# Nanobody mutations at an interface with EthD

The target is the ethyl tert-butyl ether degradation protein EthD.

Target sequence: MIKVSVLYPNKAGVRFDLSYYCNEHMEIVRECLGAACKGIAVDAAISSDPLQPYCAIGHLFFDSVEVFQQAFAPHAERIMGDLPNFTDSQPLVQISDVLMAP

Starting nanobody sequence: QVQLVESGGALVQPGGSLRLSCAASGFDFSSSIMSWYRQAPGKEREWVAAILAKSGLTSYEDSVKGRFTISRDDARNTVYLQMNSLKPEDTAVYYCARLGIEGGRLQLYWGQGTQVTVSS

Predicted starting complex, target first:
């Protein structure tokens, strides 16, 4: 199992609409990726303090990097094109092996 | 500087074949997902095919499966689309696209496109 983490940097004055992200953006993600995406988790920074490195983090779970790449490639324009509807932050992406989970 | 230059678009008859090429530069081609998209007149751009970097796994939009083949030549930084059994509904501008990670960010870049016309 691998995880694709999308990390939205925290800056003073950053716009991030958590309601849209959870309710609208992630519905687009589910529609596009279908059964390939095994799960979605969203984290919000507990504090609005600018010292928090990220204001929000999205996690998408897949059986393998190849499964992620094949599912995502057809929908990259639609998914990435939705970002301005909830944020002016430019996210970082990390792909990780899931070695331990609850 | 990312550059994607498509070539090989032409006018062909129904049932014909055509091979598109996309010359790439300005990024690590061997680590990038390469795709073909197309845009028919008055329609939204749609994904056609993709080829993964390392595994070389391919995927296709349903209407082109069995007719189109995507391939890559990492030594020449080139991606190809072999199109067989062409139909009038395949008429479109075909775009080469690159999806990759640069500086920790996902990047999607497009070429200028090449016109394919399937007509009697």
């Amino acid at each position: 199992m691998i995880k694709v983490s999308v990390l939205y940097p925290n800056k003073a004055g950053v716009r991030f609409d958590l309601s849209y992200y959870c309710n609208e953006h992630m519905e687009i993600v589910r529609e596009c990726l279908g059964a390939a995406c095994k799960g979605i988790a969203v984290d919000a920074a507990i504090s609005s303090d600018p010292l928090q490195p990220y204001c929000a983090i999205g996690h998408l779970f897949f059986d393998s990097v190849e499964v992620f790449q094949q599912a995502f490639a057809p929908h990259a324009e639609r998914i990435m094109g939705d970002l301005p509807n909830f944020t002016d932050s430019q996210p970082l992406v990390q792909i990780s092996d899931v070695l331990m989970a609850p | 500087q990312v550059q994607l230059v498509e070539s090989g678009g032409a006018l062909v008859q129904p049932g014909g074949s055509l091979r598109l090429s996309c010359a790439a530069s300005g990024f690590d081609f061997s680590s990038s997902i390469m795709s073909w998209y197309r845009q028919a007149p008055g329609k939204e751009r749609e994904w056609v095919a993709a080829i993964l970097a390392k595994s070389g796994l391919t995927s296709y939009e349903d209407s082109v499966k069995g007719r189109f083949t995507i391939s890559r030549d990492d030594a020449r930084n080139t991606v190809y689309l072999q199109m067989n059994s062409l139909k009038p509904e395949d008429t479109a501008v075909y775009y080469c696209a690159r999806l990759g990670i640069e500086g920790g960010r996902l990047q999607l870049y497009w070429g200028q496109g090449t016109q394919v016309t399937v007509s009697s």

All structures and binding outcomes here are computed predictions, and none has been checked by experiment.

## G104L+L108Y

The first variant, G104L+L108Y in CDR3, is predicted to diminish binding sharply relative to the parent, meaning the best design so far. In the parent, G104 forms a hydrogen bond with target V93, backbone to backbone, and L108 lies against target helix residues A76, E77 and M80. The variant cannot be placed reliably on EthD. Either larger side chain might crowd its site, but their effects cannot be separated.

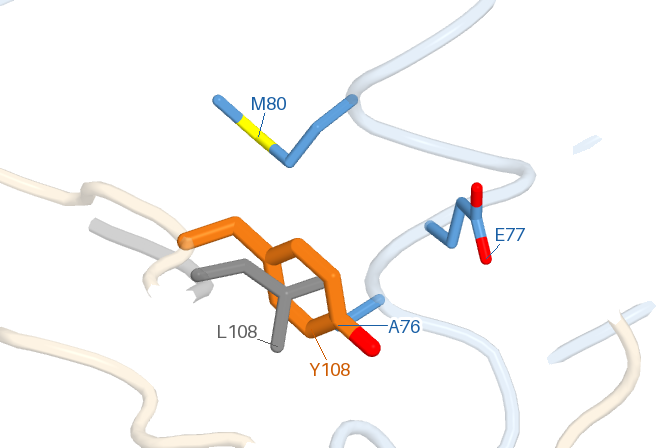
L108Y beside target A76, E77 and M80, with the old side chain gray, the new one orange and target residues blue. Each close-up shows one of several predicted models, with close polar atoms joined by dashes; the text counts only contacts that most of the models share.

## L57A+I101L

Combining L57A in CDR2 with I101L in CDR3 is predicted to boost binding. Alanine gives up most of the contact that L57 makes with target E66 and Q70. Meanwhile, I101 only grazes target I95, whereas leucine settles against V93 on the same strand. The gain may come from a better hydrophobic fit, from withdrawing a nonpolar side chain from polar neighbours, or from both. Both mutations pass into the new parent.

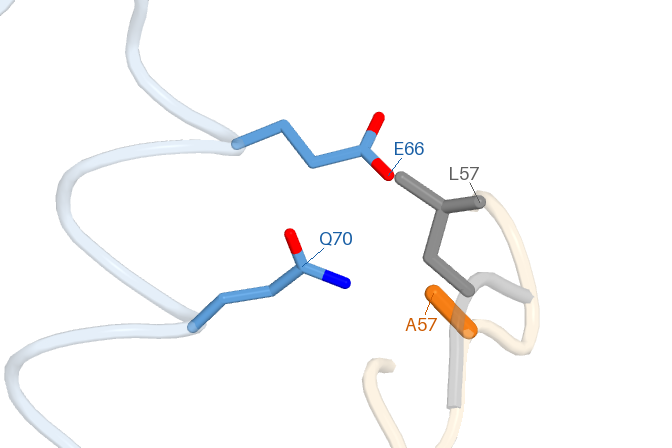
L57A next to target E66 and Q70.

## G104E+L108R

With G104E+L108R, predicted binding is greatly diminished. No dependable pose emerges, so the fate of the G104 hydrogen bond to target V93 is unknown. Arginine at 108 could in principle pair with target E77, but it also brings charge and length to the nonpolar A76 and M80. Glutamate, for its part, may restrict a backbone that needs glycine's flexibility.

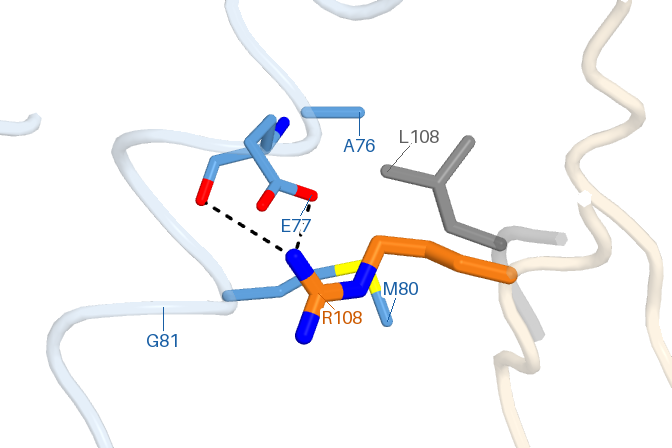
L108R with target A76, E77, M80 and G81.

## R105I

The single CDR3 mutation R105I is predicted to boost binding and is carried forward. Arginine donates a hydrogen bond to the backbone of target Q90 and rests on L92, while isoleucine simply lies against Q90. Binder L108 also loses its contact with target M80. These contacts do not explain the gain, although a β-branched residue might favor an extended backbone next to G104.

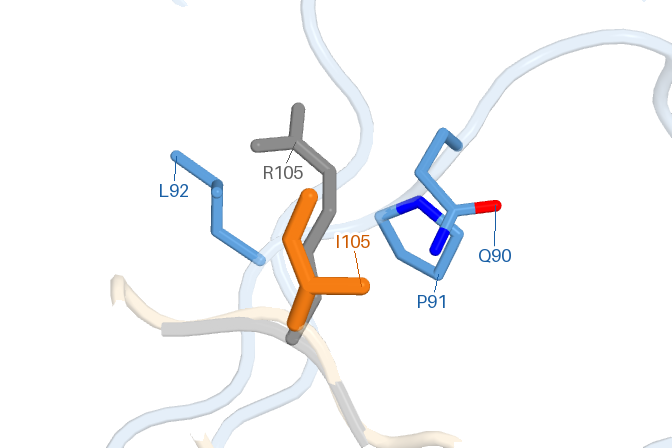
R105I alongside target Q90, P91 and L92.

## I33Y

In CDR1, I33Y is expected to diminish binding severely. Tyrosine meets target Q69 as isoleucine does, but the surrounding interface shifts. The binder loses the R45 salt bridge to target E77, the S55 hydrogen bond to E66 and the L52 contact with Q69. New contacts from binder S59 to target Q70 and from L101 to I95 do not compensate. The ring probably needs more room than this site offers.

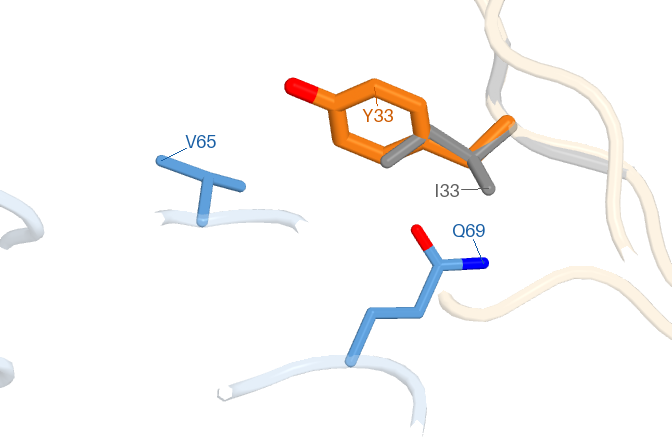
I33Y near target V65 and Q69, with the parent laid onto the variant's pose.

## A57K+L101I

Modelled binding is diminished by A57K+L101I. Lysine reaches target Q70 but forms no salt bridge with nearby E66. Isoleucine at 101 trades leucine's close fit on target V93 for glancing contacts with V93 and I95, while binder L108 regains target M80. The result is consistent with a preference for leucine at 101, though the lysine may share the responsibility.

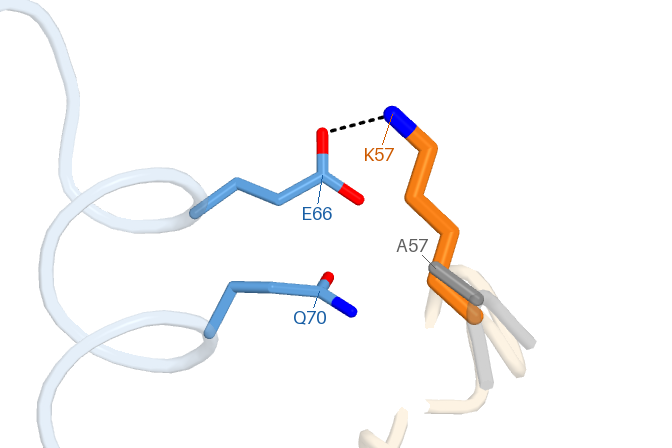
A57K beside target E66 and Q70.

## S31R

S31R leaves predicted binding essentially unchanged, and the parent is retained. Neither serine nor arginine at this CDR1 position makes lasting contact with EthD. The added length and charge presumably end up in solvent, where they matter little.

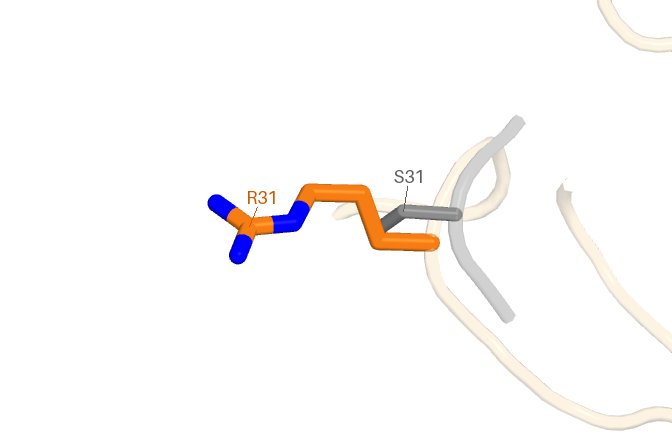
S31R, with no target residue close enough to be drawn.

## L99F+L106V

The CDR3 pair L99F+L106V is predicted to diminish binding heavily. The parent's two leucines share a hydrophobic patch: both touch target F72 and M80, and L99 also covers A76. The variant has no trustworthy bound structure. Phenylalanine may be too bulky or valine too short, and enlarging one side chain need not make up for shrinking its neighbour.

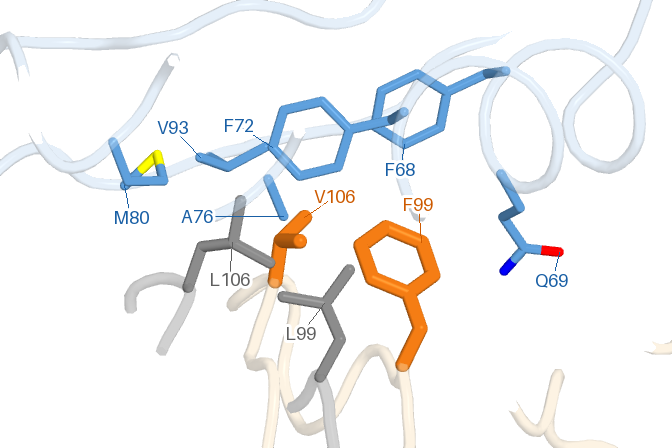
L99F+L106V among target F68, Q69, F72, A76, M80 and V93.

## Q107W

Introducing Q107W into CDR3 diminishes predicted binding. Glutamine only brushes target M80, and tryptophan, despite its size, does no more than brush M80 and Q90. Binder L108 gains contact with M80, but the backbone of binder T58 loses its hydrogen bond to target Q70. The ring appears to find no pocket that would repay this disturbance.

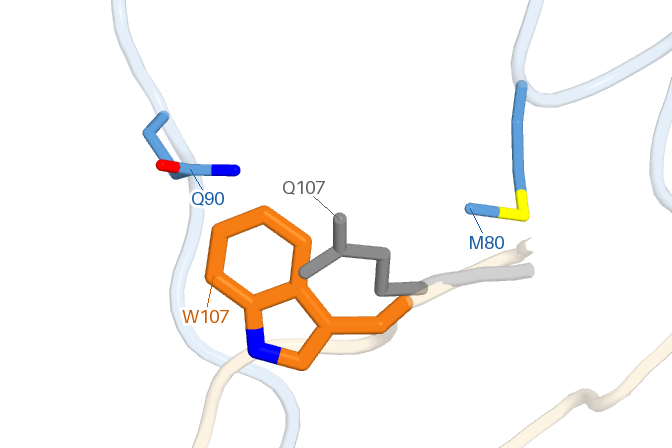
Q107W near target M80 and Q90.

## L101I+Q107R

L101I+Q107R is computed to diminish binding. Arginine at 107 stays as loosely associated with target M80 as glutamine, and isoleucine at 101 again loosens the fit on target V93. That recurrence suggests that the position of the side-chain branch matters at 101, although neither variant restoring isoleucine tests it alone.

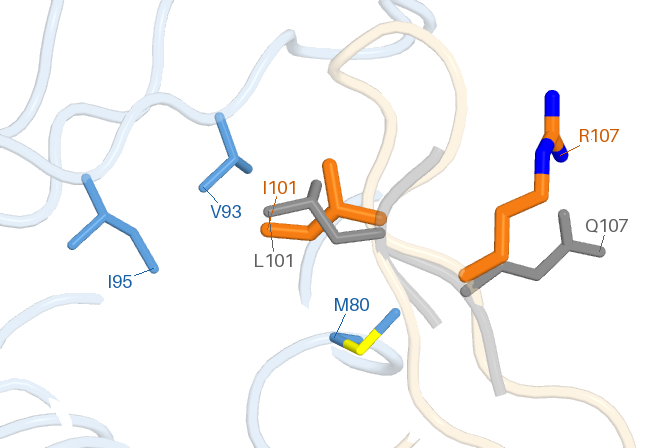
L101I+Q107R with target M80, V93 and I95.

## I33T

Predicted binding holds about steady with I33T, which is not adopted. Threonine exchanges isoleucine's firm contact with target Q69 for light ones with Q69 and A73. Taken with I33Y, this suggests that position 33 tolerates a small β-branched residue much more readily than a large ring, and that tight packing on Q69 contributes little here.

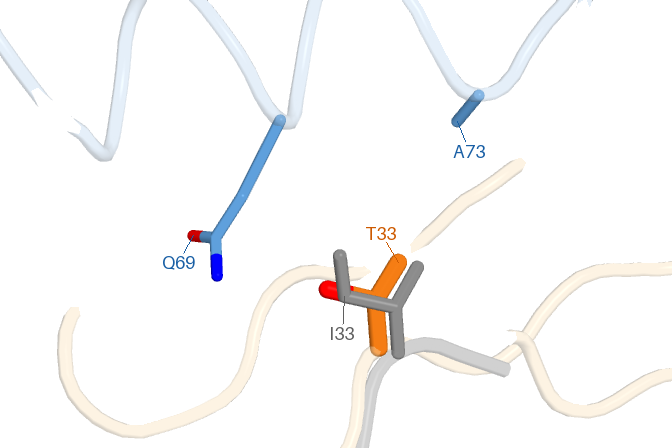
I33T next to target Q69 and A73.

## I105P+L108V

Together, I105P+L108V are predicted to diminish binding markedly. Position 105 moves from target Q90 to L92, and the shorter valine at 108 contacts M80 in place of A76 and E77. Binder L99 leaves target F72, L101 leaves V93, and T58 loses its hydrogen bond to Q70, while new contacts form with target A73 and F68. Proline's constrained backbone or valine's reduced reach could each reseat CDR3.

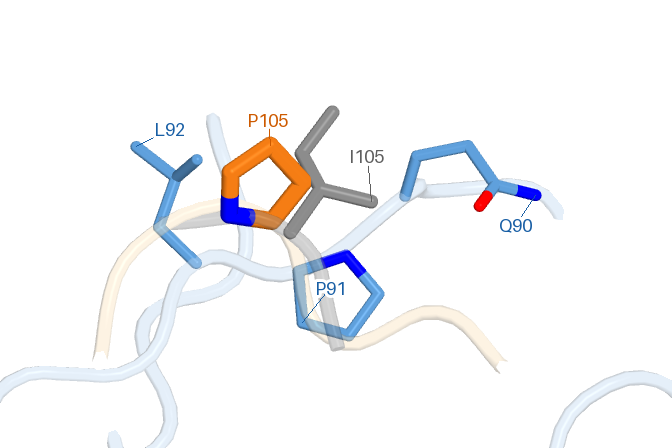
I105P beside target Q90, P91 and L92.

## L99T+L101Y

For L99T+L101Y, the prediction is strongly diminished binding. L99 covers target F72, A76 and M80, whereas threonine only skims the first two, and binder L106 also loses M80. Y101 keeps the contact with target V93 and adds a hydrogen bond to its backbone, and binder Y37 gains one to the backbone of target A73. A plausible reading is that extra hydrogen bonds cannot replace burial of the hydrophobic patch.

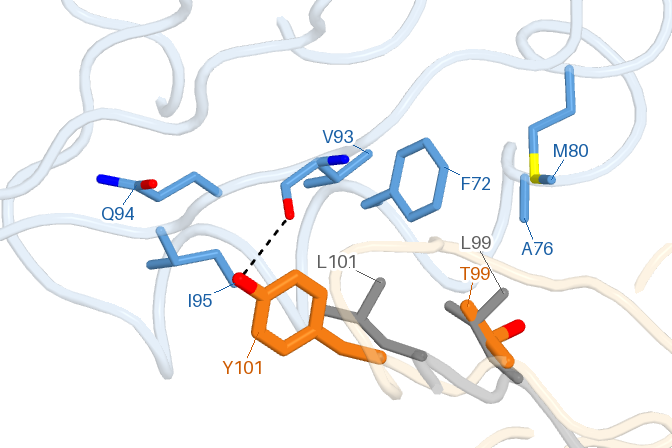
L99T+L101Y with target F72, A76, M80, V93, Q94 and I95.

## I33R+L99Y

The variant I33R+L99Y is expected to diminish binding drastically. It replaces the isoleucine on target Q69 and the leucine on F72, A76 and M80 with larger, more polar residues, and no credible complex results. Crowding would fit the earlier variants with bulky residues at these positions, but there are no reliable new contacts to confirm it.

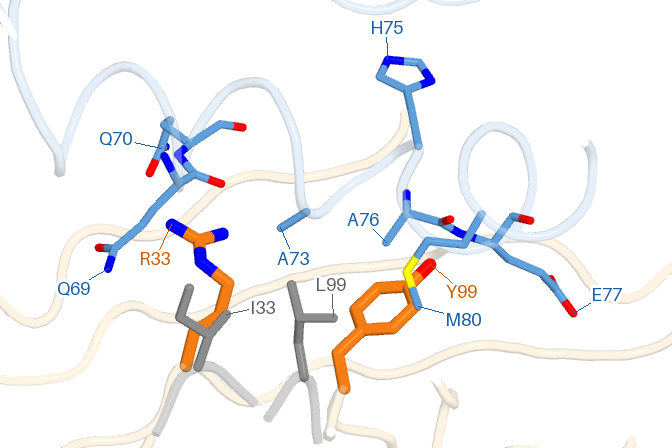
I33R+L99Y laid onto the parent's pose, near target residues including Q69, A73, A76 and M80.

## S59T+L106T

Computed binding is substantially diminished by S59T+L106T. In CDR2, position 59 remains peripheral, adding a faint contact with target P74 to one with Q70. In CDR3, threonine at 106 keeps target M80 but loses F72, and the hydrogen bond from binder T58 to target Q70 disappears. A short, polar residue on the hydrophobic patch seems the likelier cause, though S59T could disturb adjacent T58.

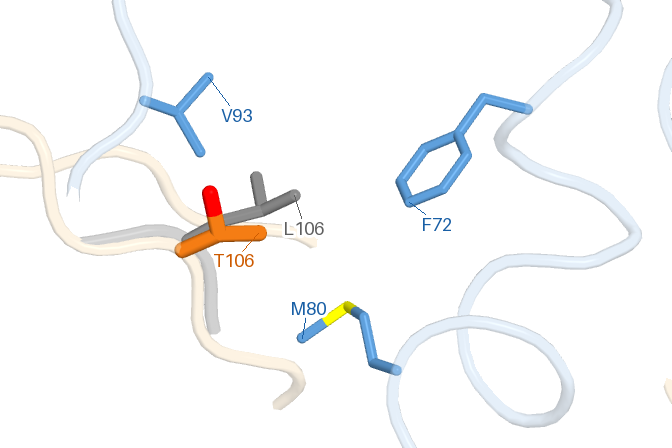
L106T near target F72, M80 and V93.

## L52Y

On its own, L52Y in CDR2 is predicted to diminish binding steeply. Leucine lies across target E66 and Q69, while tyrosine sits on Q69 and Q70. Binder T58 loses its hydrogen bond to Q70 and L99 loses target A76, despite new contacts from binder Y37 to target A73 and from L101 to I95. As at position 33, a ring against this helix seems to displace other parts of the interface.

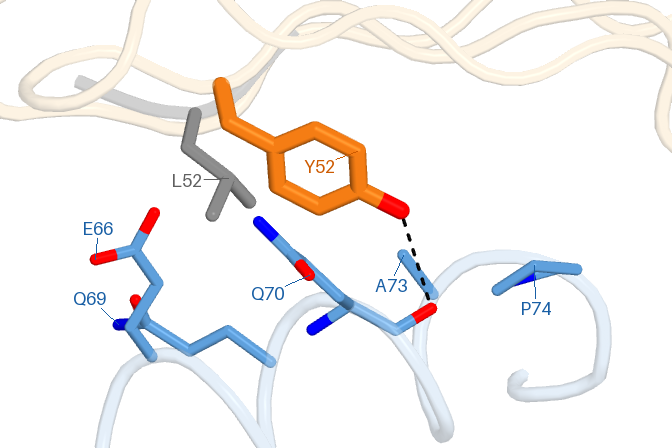
L52Y with target E66, Q69, Q70, A73 and P74.

## I105Q

I105Q diminishes modelled binding. Where isoleucine rests firmly on target Q90, glutamine makes only fleeting contact with Q90, P91 and L92. Binder L108 recovers target M80, but T58 no longer bonds to target Q70. Since isoleucine outperforms both arginine and glutamine, a compact hydrophobic residue appears to suit 105 better than a flexible polar one.

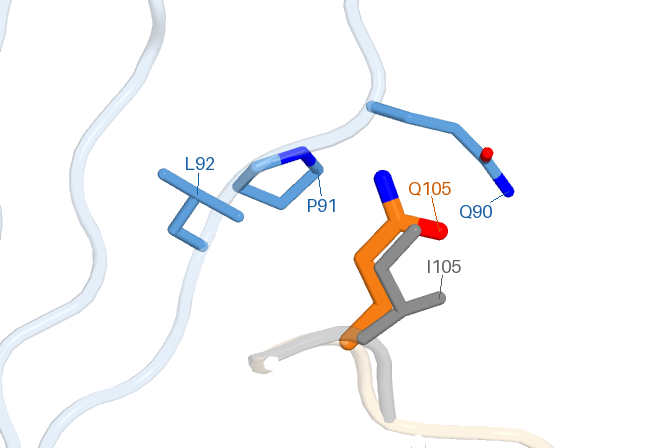
I105Q alongside target Q90, P91 and L92.

## A53P+L108I

A boost in binding is predicted for A53P+L108I, which becomes the parent. Isoleucine at 108 retains leucine's contacts with target A76 and E77 and adds M80. In CDR2, A53 has no stable partner, whereas proline lightly touches target Q69 and may stiffen the loop. Either mutation could supply the gain; contact between 108 and M80 is no guarantee, as several poorer variants also have it.

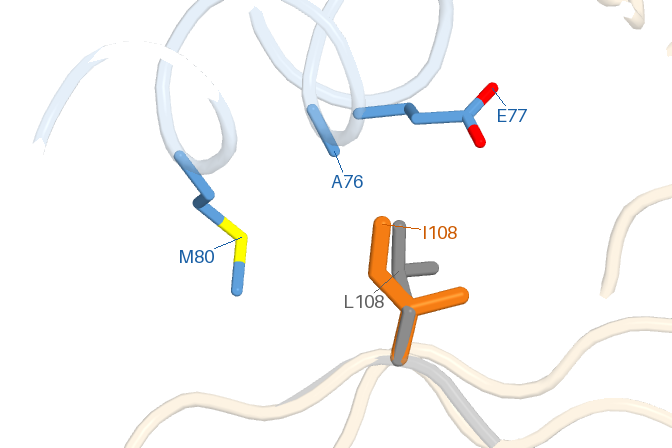
L108I beside target A76, E77 and M80.

## L106I+Q107L

Against this parent, L106I+Q107L is predicted to diminish binding sharply. Isoleucine at 106 keeps target F72 and M80 and even adds V93. However, leucine at 107 loses glutamine's slight contact with M80, and binder I108 loses M80 too. These modest changes do not fully explain so large a drop; a β-branch at 106 might distort the loop, or L107 might be left exposed.

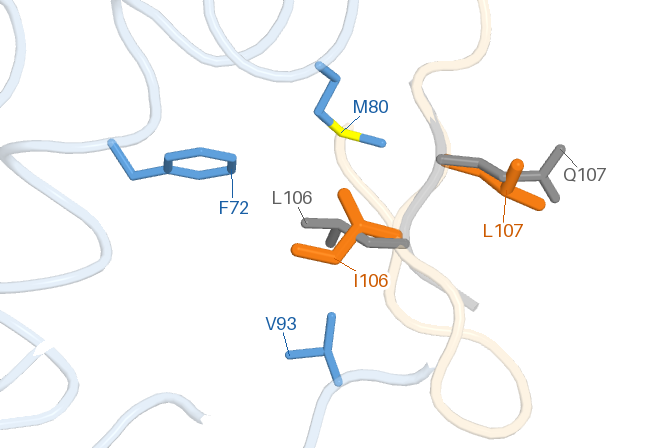
L106I+Q107L with target F72, M80 and V93.

## The resulting design

The best design overall carries A53P+L57A+I101L+R105I+L108I. Together these mutations are predicted to boost binding greatly over the starting nanobody, and the interface is modelled with confidence.

Final sequence: QVQLVESGGALVQPGGSLRLSCAASGFDFSSSIMSWYRQAPGKEREWVAAILPKSGATSYEDSVKGRFTISRDDARNTVYLQMNSLKPEDTAVYYCARLGLEGGILQIYWGQGTQVTVSS

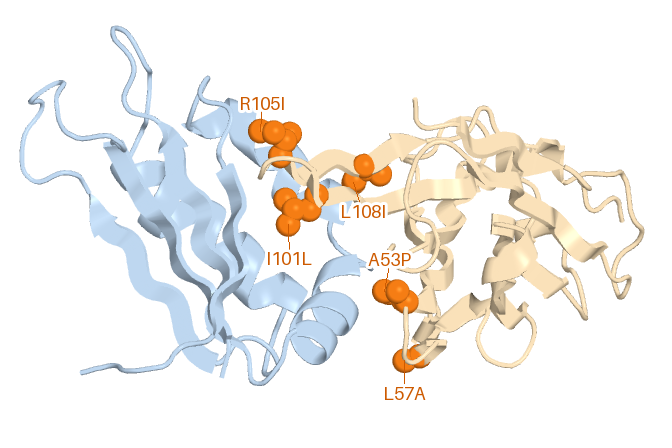
The final complex, with EthD pale blue, the nanobody pale orange and side chains that differ from the start as orange spheres.

## What EthD wants from a binder

The predictions favor a CDR3 that covers target F72, A76 and M80 with aliphatic side chains of closely matched shape: leucine at 99 and 106, and isoleucine at 108. Along the neighbouring target strand and loop, they favor L101 against V93, G104 hydrogen-bonded to the V93 backbone, and I105 against Q90. Of these preferences, only that at 105 rests on single mutations; the others are inferred from pairs.

Around this core, binder I33 and L52 lie on the target helix bearing E66, Q69 and Q70, while S55 bonds to E66 and the T58 backbone to Q70. The favored CDR2 also has proline at 53 and alanine at 57. The nanobody framework contributes as well, with R45 forming a salt bridge to target E77, W110 resting on the same residue and W47 on P74.

The predictions argue against tyrosine at 33 or 52, tryptophan at 107 and flexible polar residues at 105. Every pair that replaces L99, G104 or L106 fares much worse, so these are best preserved, whereas arginine at 31 and threonine at 33 are tolerated. Overall, predicted binding favors a snug aliphatic fit that leaves the surrounding polar contacts intact over added bulk or charge.